# Reshaping a minibinder interface on a UPF0102 protein

This site asks a binder to cover greasy side chains while accommodating charges of both signs. Leucines, phenylalanines and a proline lie among lysine, arginine and glutamate residues, spread over helix, loop and strand. The target is UPF0102 protein A2557_08610 from Candidatus Lambdaproteobacteria, possibly just one domain of it. All structures, and all gains or losses in binding, were computed rather than measured.

Target sequence: MGLFSKPKSTPALELGAVGERAAKKHLKAQGYKILESNYRCSLGELDLVATKGEFLVFVEVKTRTQQDPLLQMTKTKVERLRKLGLFYLEEKGIRDLQPRFDVIAVTKDGAKLGLEHLENAF

Starting design: MSRRERRRLQRQIERDYRRAKRYILRLAEYLFDPEEGERIADKVLDNVKDPGEFERRVRRVRRGLNRRQRRLFKRLVRQIRFFLEPYFGRLQ

Computed backbone of the complex, before any changes:
């Protein structure tokens, strides 16, 4: 079982998992209901999908060992994420919520974690 | 960028727009009913070429709506801005 369950973890994969766990904990503490973690379809992957109030929020989680600007979101990446969000809305038949795109940046500095949540990032 | 690459990119933009517009049309039909929703969406989207023209149309259409319809129209317009506005001025 264990020898065939998954690939060996790397530092980058472990950092990503830490970031996603921190993002989920943050969202729950802020009153979001998480609908999806690592949603996959033919168009790609959505890190987190959550709801709060009138919004359906697609959350991109960025995790780094050093502080890096949230402005790394390229036009191409933004366009891809919009297409994924549209696909999700169609797949789930969601019509009563306003889509919103957020970024959560998680920075690991040794044992410390910093978190910045940018609502309505684009 | 070669002529072939430009044409390929343009076709992709148009396909993405058509998919997003199809979603918007279904939303309009859900919010208003099929016939009225299609008419309202067409009034704001038909041959729209840029965001300025779109916003002028939004204001014009809104003036003709009652209070309930204006609330529904506001929801529709917010989603048009989110999904379609990035394509205005990029279509042929």
């Amino acid at each position: 079982m264990g020898l065939f369950s998954k690939p060996k973890s790397t530092p980058a994969l472990e950092l990503g998992a830490v970031g996603e766990r921190a993002a989920k904990k943050h969202l729950k503490a802020q009153g979001y209901k998480i609908l999806e973690s690592n949603y996959r379809c033919s168009l790609g992957e959505l890190d987190l999908v959550a709801t709060k109030g009138e919004f359906l929020v697609f959350v991109e989680v960025k995790t780094r060992t050093q502080q890096d600007p949230l402005l790394q979101m390229t036009k191409t990446k933004v366009e891809r994420l919009r297409k994924l969000g549209l696909f999700y809305l169609e797949e789930k038949g969601i019509r009563d919520l306003q889509p919103r795109f957020d970024v959560i940046a998680v920075t690991k500095d040794g044992a410390k974690l910093g978190l910045e949540h940018l609502e309505n990032a684009f | 960028m070669s002529r072939r690459e430009r044409r390929r990119l343009q076709r992709q933009i148009e396909r993405d727009y058509r998919r997003a517009k199809r979603y918007i049309l279904r939303l309009a039909e859900y919010l208003f009913d099929p016939e009225e929703g299609e008419r309202i969406a067409d009034k704001v989207l038909d041959n729209v070429k840029d965001p300025g023209e779109f916003e002028r149309r939004v204001r014009r259409v809104r003036r003709g709506l009652n209070r309930r319809q204006r609330r529904l129209f506001k929801r529709l317009v917010r989603q048009i801005r989110f999904f379609l506005e990035p394509y205005f001025g990029r279509l042929q």

The 92-residue minibinder met the site mainly through its helices 1 and 4. At each step, a script mutated the best design so far, called the incumbent. Residues belong to the binder unless marked as the target's.

## Step 1: arginine 19 to asparagine, arginine 78 to phenylalanine, phenylalanine 82 to histidine

Benchmarked against the starting design, this variant ranked far lower for predicted binding and was discarded. On helix 1, Arg19 had lain against target Leu86 and formed a salt bridge with target Glu90, which short, neutral asparagine cannot do. Arg78 and Phe82, on helix 4, had only grazed the target. No reliable complex emerged, so the new contacts were unknown.

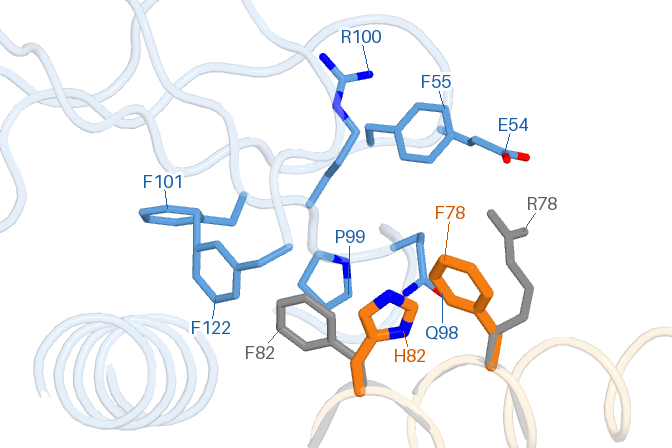
Phenylalanine 82 to histidine and arginine 78 to phenylalanine, overlaid on the starting pose near target Gln98 and Phe101, with old side chains gray, new ones orange and target residues blue. Each close-up shows one of several predicted models, with close polar atoms joined by dashes; the text follows the consensus of the predictions, so the two can differ.

## Step 2: arginine 19 to phenylalanine, arginine 78 to histidine, glutamine 79 to histidine

When these mutations were introduced, predicted binding improved greatly, and the variant became the incumbent. Phe19 gave up the salt bridge but still covered target Leu86 and Glu90. On helix 4, Gln79 had rested against target Pro99. Now both histidines packed against target Gln98 and Pro99, with His78 hydrogen bonding to the backbone of target Pro99 and His79 to that of target Leu97.

Histidine combines a flat ring with polar nitrogens, which plausibly suited this exposed backbone, although no mutation's share was isolated.

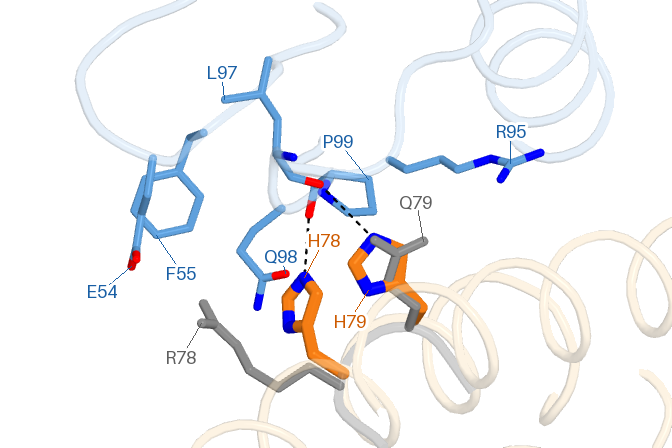
Glutamine 79 to histidine and arginine 78 to histidine beside target Leu97, Gln98 and Pro99.

## Step 3: alanine 20 to glutamate, tyrosine 23 to glutamate, phenylalanine 83 to leucine

This combination was predicted to worsen binding sharply and was dropped. Tyr23 on helix 1 and Phe83 on helix 4 had both covered target Leu86 and Leu89, with Ala20 at the fringe. The variant could not be placed reliably. Shrinking Phe83 while bringing two negative charges toward the leucines and target Glu90 probably made a poor match.

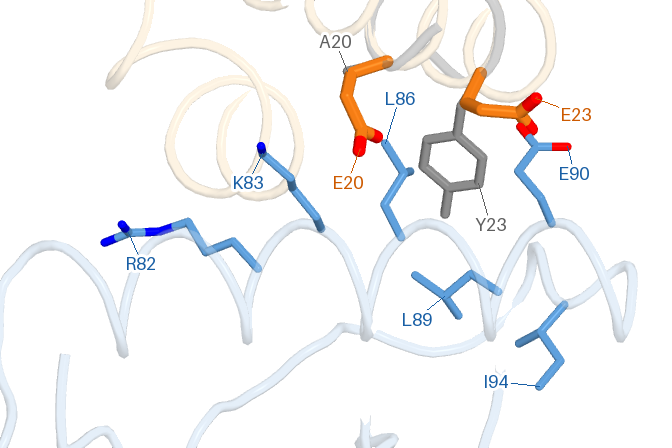
Tyrosine 23 to glutamate and alanine 20 to glutamate, overlaid on the incumbent's pose near target Leu86, Leu89 and Glu90.

## Step 4: arginine 26 to tyrosine, arginine 75 to histidine, phenylalanine 82 to methionine

Carrying these mutations, the binder formed a far weaker predicted interaction, and the incumbent stayed. Arg26 on helix 1 had paired with target Glu90, despite the like charge of target Arg95 nearby, and Arg75 on helix 4 with target Asp96. Phe82 had lain along target Pro99 to Phe101. Losing two salt bridges may have mattered, but there was no dependable model to inspect.

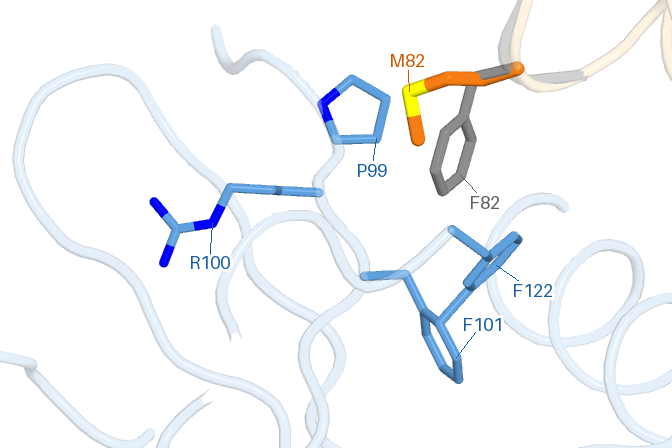
Phenylalanine 82 to methionine, overlaid on the incumbent's pose near target Pro99, Arg100 and Phe101.

## Step 5: tyrosine 23 to glutamate, tyrosine 30 to phenylalanine, arginine 90 to isoleucine

Against the incumbent, this variant ranked far lower for predicted binding and was rejected, its position on the target unresolved. Glutamate again replaced a ring covering the target's leucines. Tyr30, on helix 1 against target Arg95 and Asp96, lost its hydroxyl, and the loop residue Arg90 lost the charge that had paired with target Glu79. Glu23 had now appeared in two steep declines, though never alone.

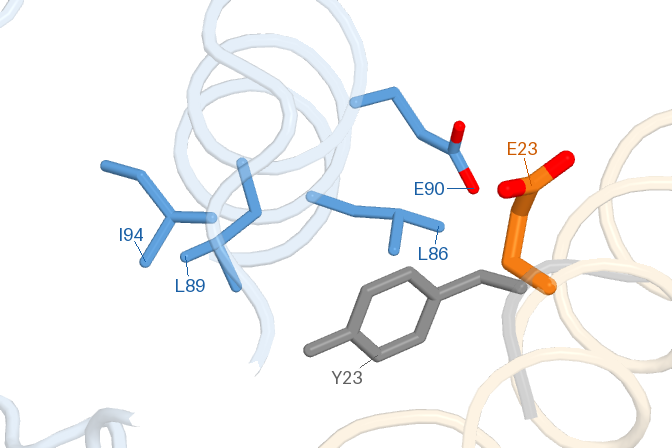
Tyrosine 23 to glutamate, overlaid on the incumbent's pose near target Leu86, Leu89 and Glu90.

## Step 6: leucine 27 to valine

With valine in place of leucine 27, predicted binding improved, and the mutation was kept. Both side chains packed against target Arg95 from helix 1. Elsewhere, Tyr23 and Arg75 gained hydrogen bonds to the backbone of target Ile94 and Asp96, respectively. The smaller residue may have let this target loop settle closer.

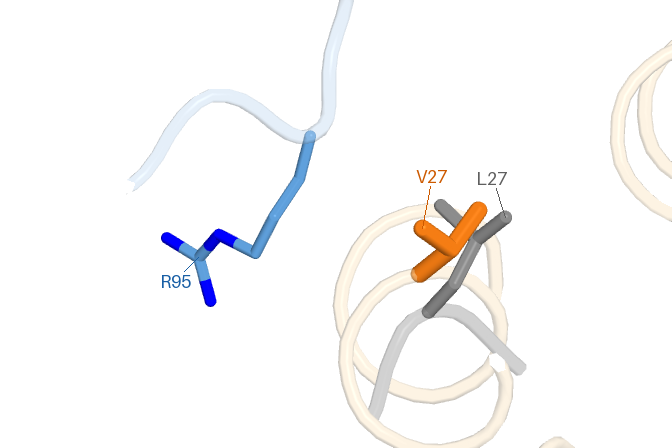
Leucine 27 to valine beside target Arg95.

## Step 7: aspartate 16 to leucine

Changing aspartate 16 to leucine tended to worsen predicted binding, so aspartate stayed. On helix 1, Asp16 had formed a salt bridge with target Lys83. Leucine packed against that lysine but offered nothing to its charge. Because this mutation came alone, it suggested that charge pairing was worth more here than hydrophobic contact.

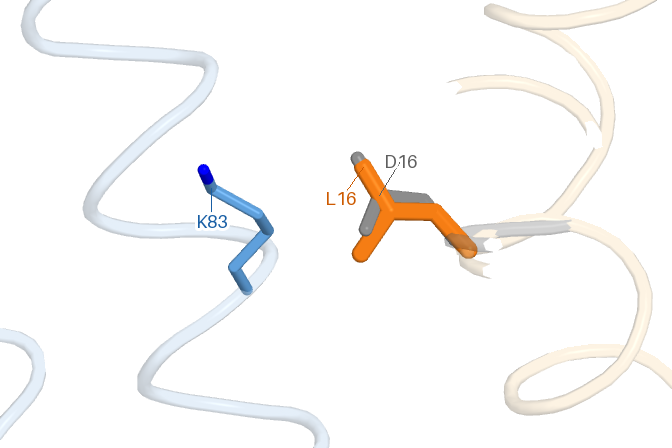
Aspartate 16 to leucine beside target Lys83.

## Step 8: tyrosine 23 to phenylalanine, arginine 26 to histidine, phenylalanine 82 to tryptophan

With these mutations, the modelled interaction was far weaker than the incumbent's, and they were abandoned. Phe23 lacked the hydroxyl available for bonding to target Ile94, His26 was ill suited to replace the salt bridge with target Glu90, and Trp82 added bulk beside target Phe101. Without a trustworthy structure, each remained a possible cause.

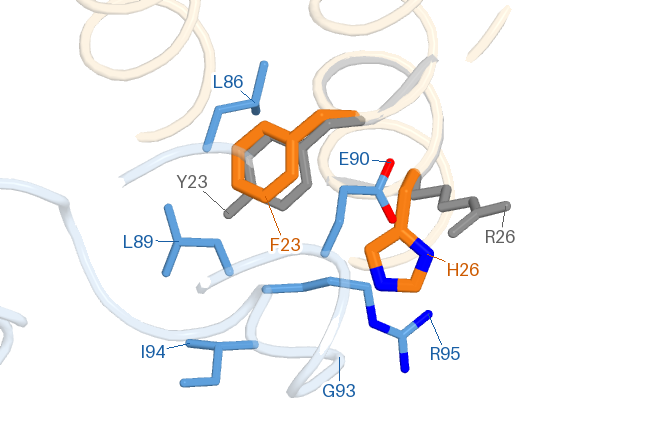
Tyrosine 23 to phenylalanine and arginine 26 to histidine, overlaid on the incumbent's pose near target Glu90 and Ile94.

## Step 9: aspartate 16 to tyrosine, arginine 75 to asparagine, phenylalanine 83 to arginine

This variant ranked far below the incumbent for predicted binding and was set aside, with no convincing placement on the target. It removed the partner of target Lys83 and shortened Arg75, which had reached target Asp96 and Gln98. It also put a charge where Phe83 had nestled among target Leu86, Leu89 and Pro99, probably a costly place to bury one.

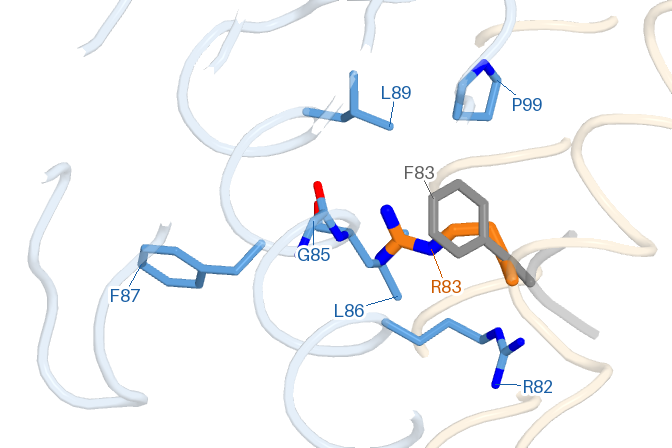
Phenylalanine 83 to arginine, overlaid on the incumbent's pose near target Leu86, Leu89 and Pro99.

## Step 10: aspartate 16 to serine, arginine 26 to alanine, valine 27 to phenylalanine

When these helix 1 mutations were made, predicted binding declined steeply, and the incumbent remained. Serine and alanine could not maintain the salt bridges to target Lys83 and Glu90. Phenylalanine may also have crowded target Arg95, consistent with valine having outranked the larger leucine, but the complex was too uncertain to confirm this.

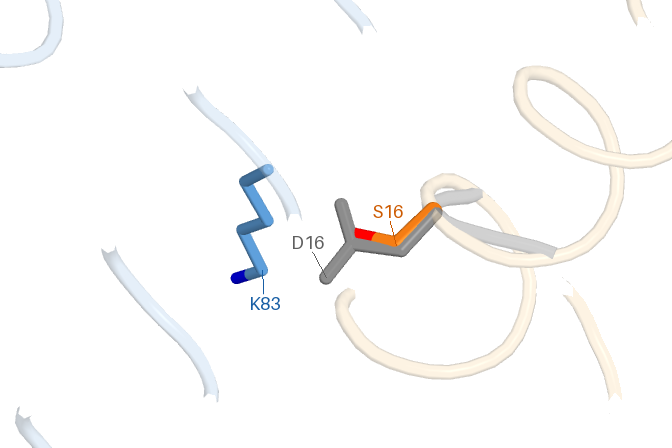
Aspartate 16 to serine, overlaid on the incumbent's pose near target Lys83.

## Step 11: histidine 78 to serine, phenylalanine 82 to isoleucine, phenylalanine 83 to isoleucine

These helix 4 mutations were expected to weaken binding greatly and were not retained. They removed three rings that had surrounded target Pro99, including the histidine bonded to its backbone. No clear binding mode was found. The smaller replacements may have covered too little surface, even though isoleucine is hydrophobic.

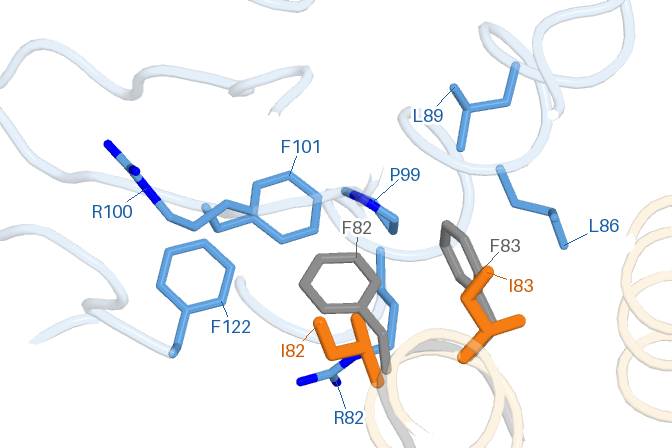
Phenylalanines 83 and 82 to isoleucine, overlaid on the incumbent's pose near target Leu86, Pro99 and Phe101.

## Step 12: tyrosine 23 to tryptophan, histidine 78 to threonine, histidine 79 to isoleucine

Bearing these mutations, the binder made a far weaker predicted interaction, so the incumbent held. Both histidines had hydrogen bonded to the target's backbone, which isoleucine's side chain cannot do and threonine may be too short to manage. Tryptophan also enlarged the ring over target Leu86 and Leu89. With no credible model, these explanations remained inferences.

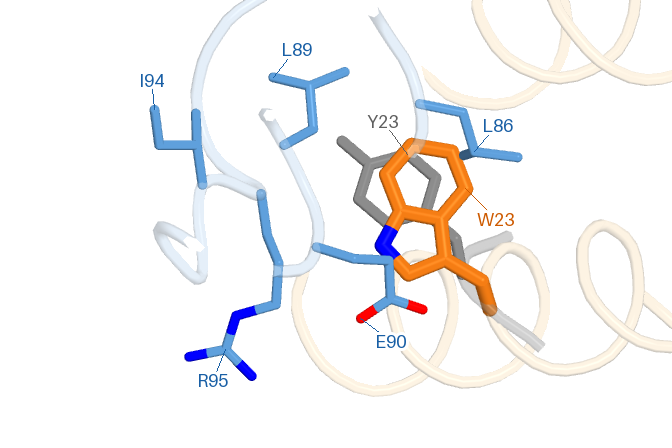
Tyrosine 23 to tryptophan, overlaid on the incumbent's pose near target Leu86, Leu89 and Glu90.

## Step 13: tyrosine 23 to histidine, glutamate 29 to lysine

Benchmarked against the incumbent, this variant ranked higher for predicted binding and replaced it. His23 preserved the packing on target Leu86, Leu89 and Glu90, but hydrogen bonded to that glutamate instead of the backbone of target Ile94. Arg75 gained a salt bridge with target Glu54, while His79 lost some packing on target Gln98.

A compact polar ring seemed suited to this boundary between grease and charge. Position 29, also on helix 1, made no lasting target contact either way, but its charge reversal could have contributed indirectly.

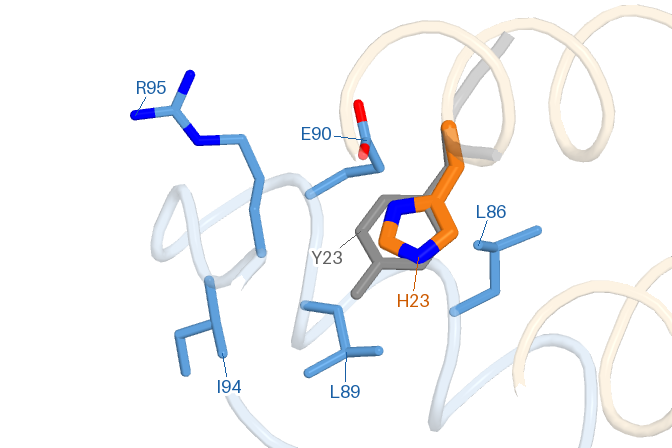
Tyrosine 23 to histidine beside target Leu86, Leu89 and Glu90.

## Step 14: tyrosine 30 to aspartate, arginine 71 to lysine, phenylalanine 82 to threonine

Once these mutations were introduced, predicted binding improved, and all three were carried forward. Tyr30 had leaned on target Arg95 and Asp96, whereas Asp30 formed a salt bridge with the arginine. Thr82 still touched target Pro99 and Phe101, but lost packing on target Arg100 and a backbone hydrogen bond with target Arg82. Position 71, on helix 4, had no persistent contact before or after.

Meanwhile, Phe83 reached target Phe101, and Arg26 shifted its packing from target Glu90 to Arg95. The new charge pair was a plausible benefit, though never tested alone.

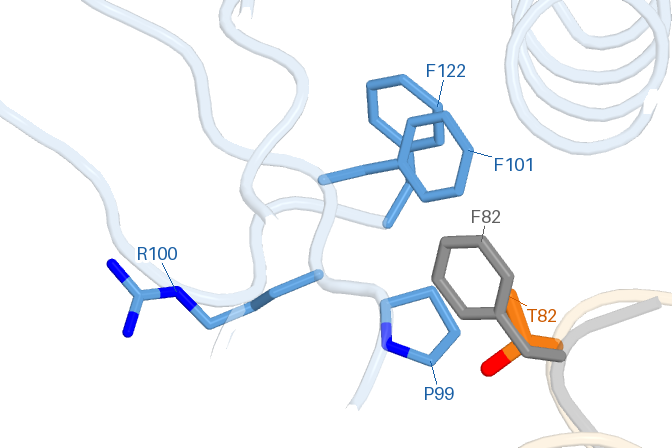
Phenylalanine 82 to threonine beside target Pro99, Arg100 and Phe101.

## Step 15: phenylalanine 83 to methionine

Replacing phenylalanine 83 with methionine tended to lower predicted binding, so phenylalanine remained. Methionine kept contact with target Leu86, Pro99 and Phe101 but missed target Gly85 and Leu89. Phe19 also lost packing on target Phe87, and His78 on target Pro99. A broad, rigid ring apparently filled this space better than a flexible chain.

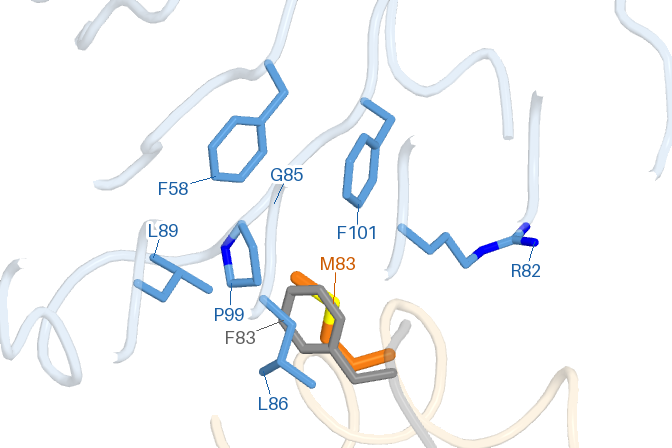
Phenylalanine 83 to methionine among target Gly85, Leu86, Leu89, Pro99 and Phe101.

## Step 16: aspartate 16 to glutamate, threonine 82 to lysine, phenylalanine 83 to glutamine

Carrying these mutations, the binder formed a far weaker computed interaction, and they were discarded. Glu16 preserved the charge facing target Lys83, with a longer reach. Lys82 and Gln83 brought charge and polarity to positions that had packed on target Pro99 and Phe101. That mismatch seemed the likelier problem, but no reliable complex was available to check.

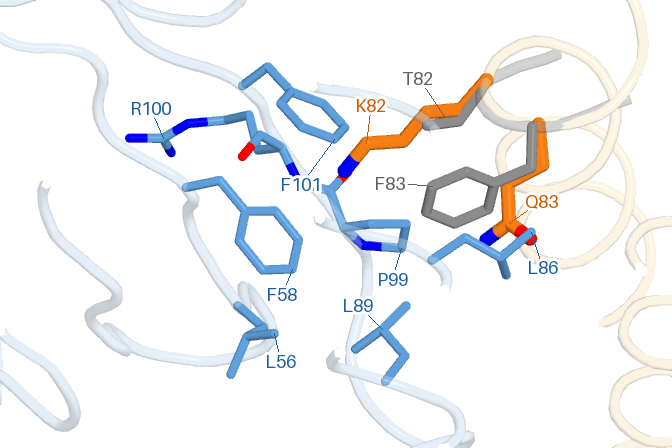
Phenylalanine 83 to glutamine and threonine 82 to lysine, overlaid on the incumbent's pose near target Leu86, Pro99 and Phe101.

## Step 17: arginine 75 to histidine, histidine 78 to tryptophan

This variant ranked about equally with the incumbent for predicted binding and was not adopted. His75 gave up the salt bridge to target Glu54, moved its hydrogen bond from the backbone of target Asp96 to that of Arg95, and packed along target Asp96 to Gln98. Trp78 kept the bond to the backbone of target Pro99 and additionally touched target Phe55. Elsewhere, Asp30 gained packing on target Arg95, and Phe19 lost it on target Phe87. Gains and losses may have cancelled.

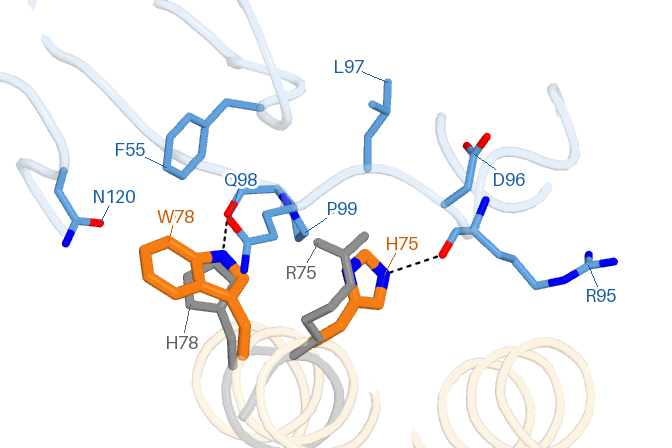
Arginine 75 to histidine and histidine 78 to tryptophan near target Phe55, Asp96, Gln98 and Pro99.

## The resulting design

The best design came from step 14 and included the mutations of steps 2, 6 and 13. It ranked far above the start for predicted binding, with a confidently modelled interface.

Final sequence: MSRRERRRLQRQIERDYRFAKRHILRVAKDLFDPEEGERIADKVLDNVKDPGEFERRVRRVRRGLNRRQRKLFKRLVHHIRTFLEPYFGRLQ

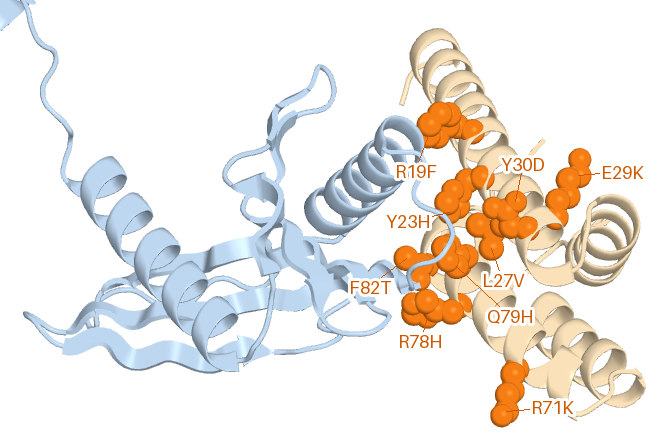
The final complex, with the target pale blue, the binder pale orange and side chains differing from the start as orange spheres.

## What the predictions favor at this site

The predictions favor rings over the target's hydrophobic patch: Phe83 against target Leu86, Leu89, Pro99 and Phe101, with Phe19 and His23 covering the stretch from target Leu86 to Glu90. Beside the target's backbone from Leu97 to Pro99, they favor rings that can hydrogen bond, as His78 and His79 did. Valine is preferred to leucine at 27, and threonine can serve at 82.

Around this center, they favor complementary charges: Asp16 with target Lys83, Arg26 with target Glu90, Asp30 with target Arg95 and Arg90 with target Glu79. Arg75 paired with target Glu54 but was replaceable when Trp78 accompanied the change.

The clearest things to avoid are trading the charge at 16 for a hydrophobic chain and giving up the ring at 83, since single mutations lowered predicted binding at both. Glutamate at 23, loss of Arg26 and bulk at 27 also look unfavorable, though that evidence came largely from combined mutations.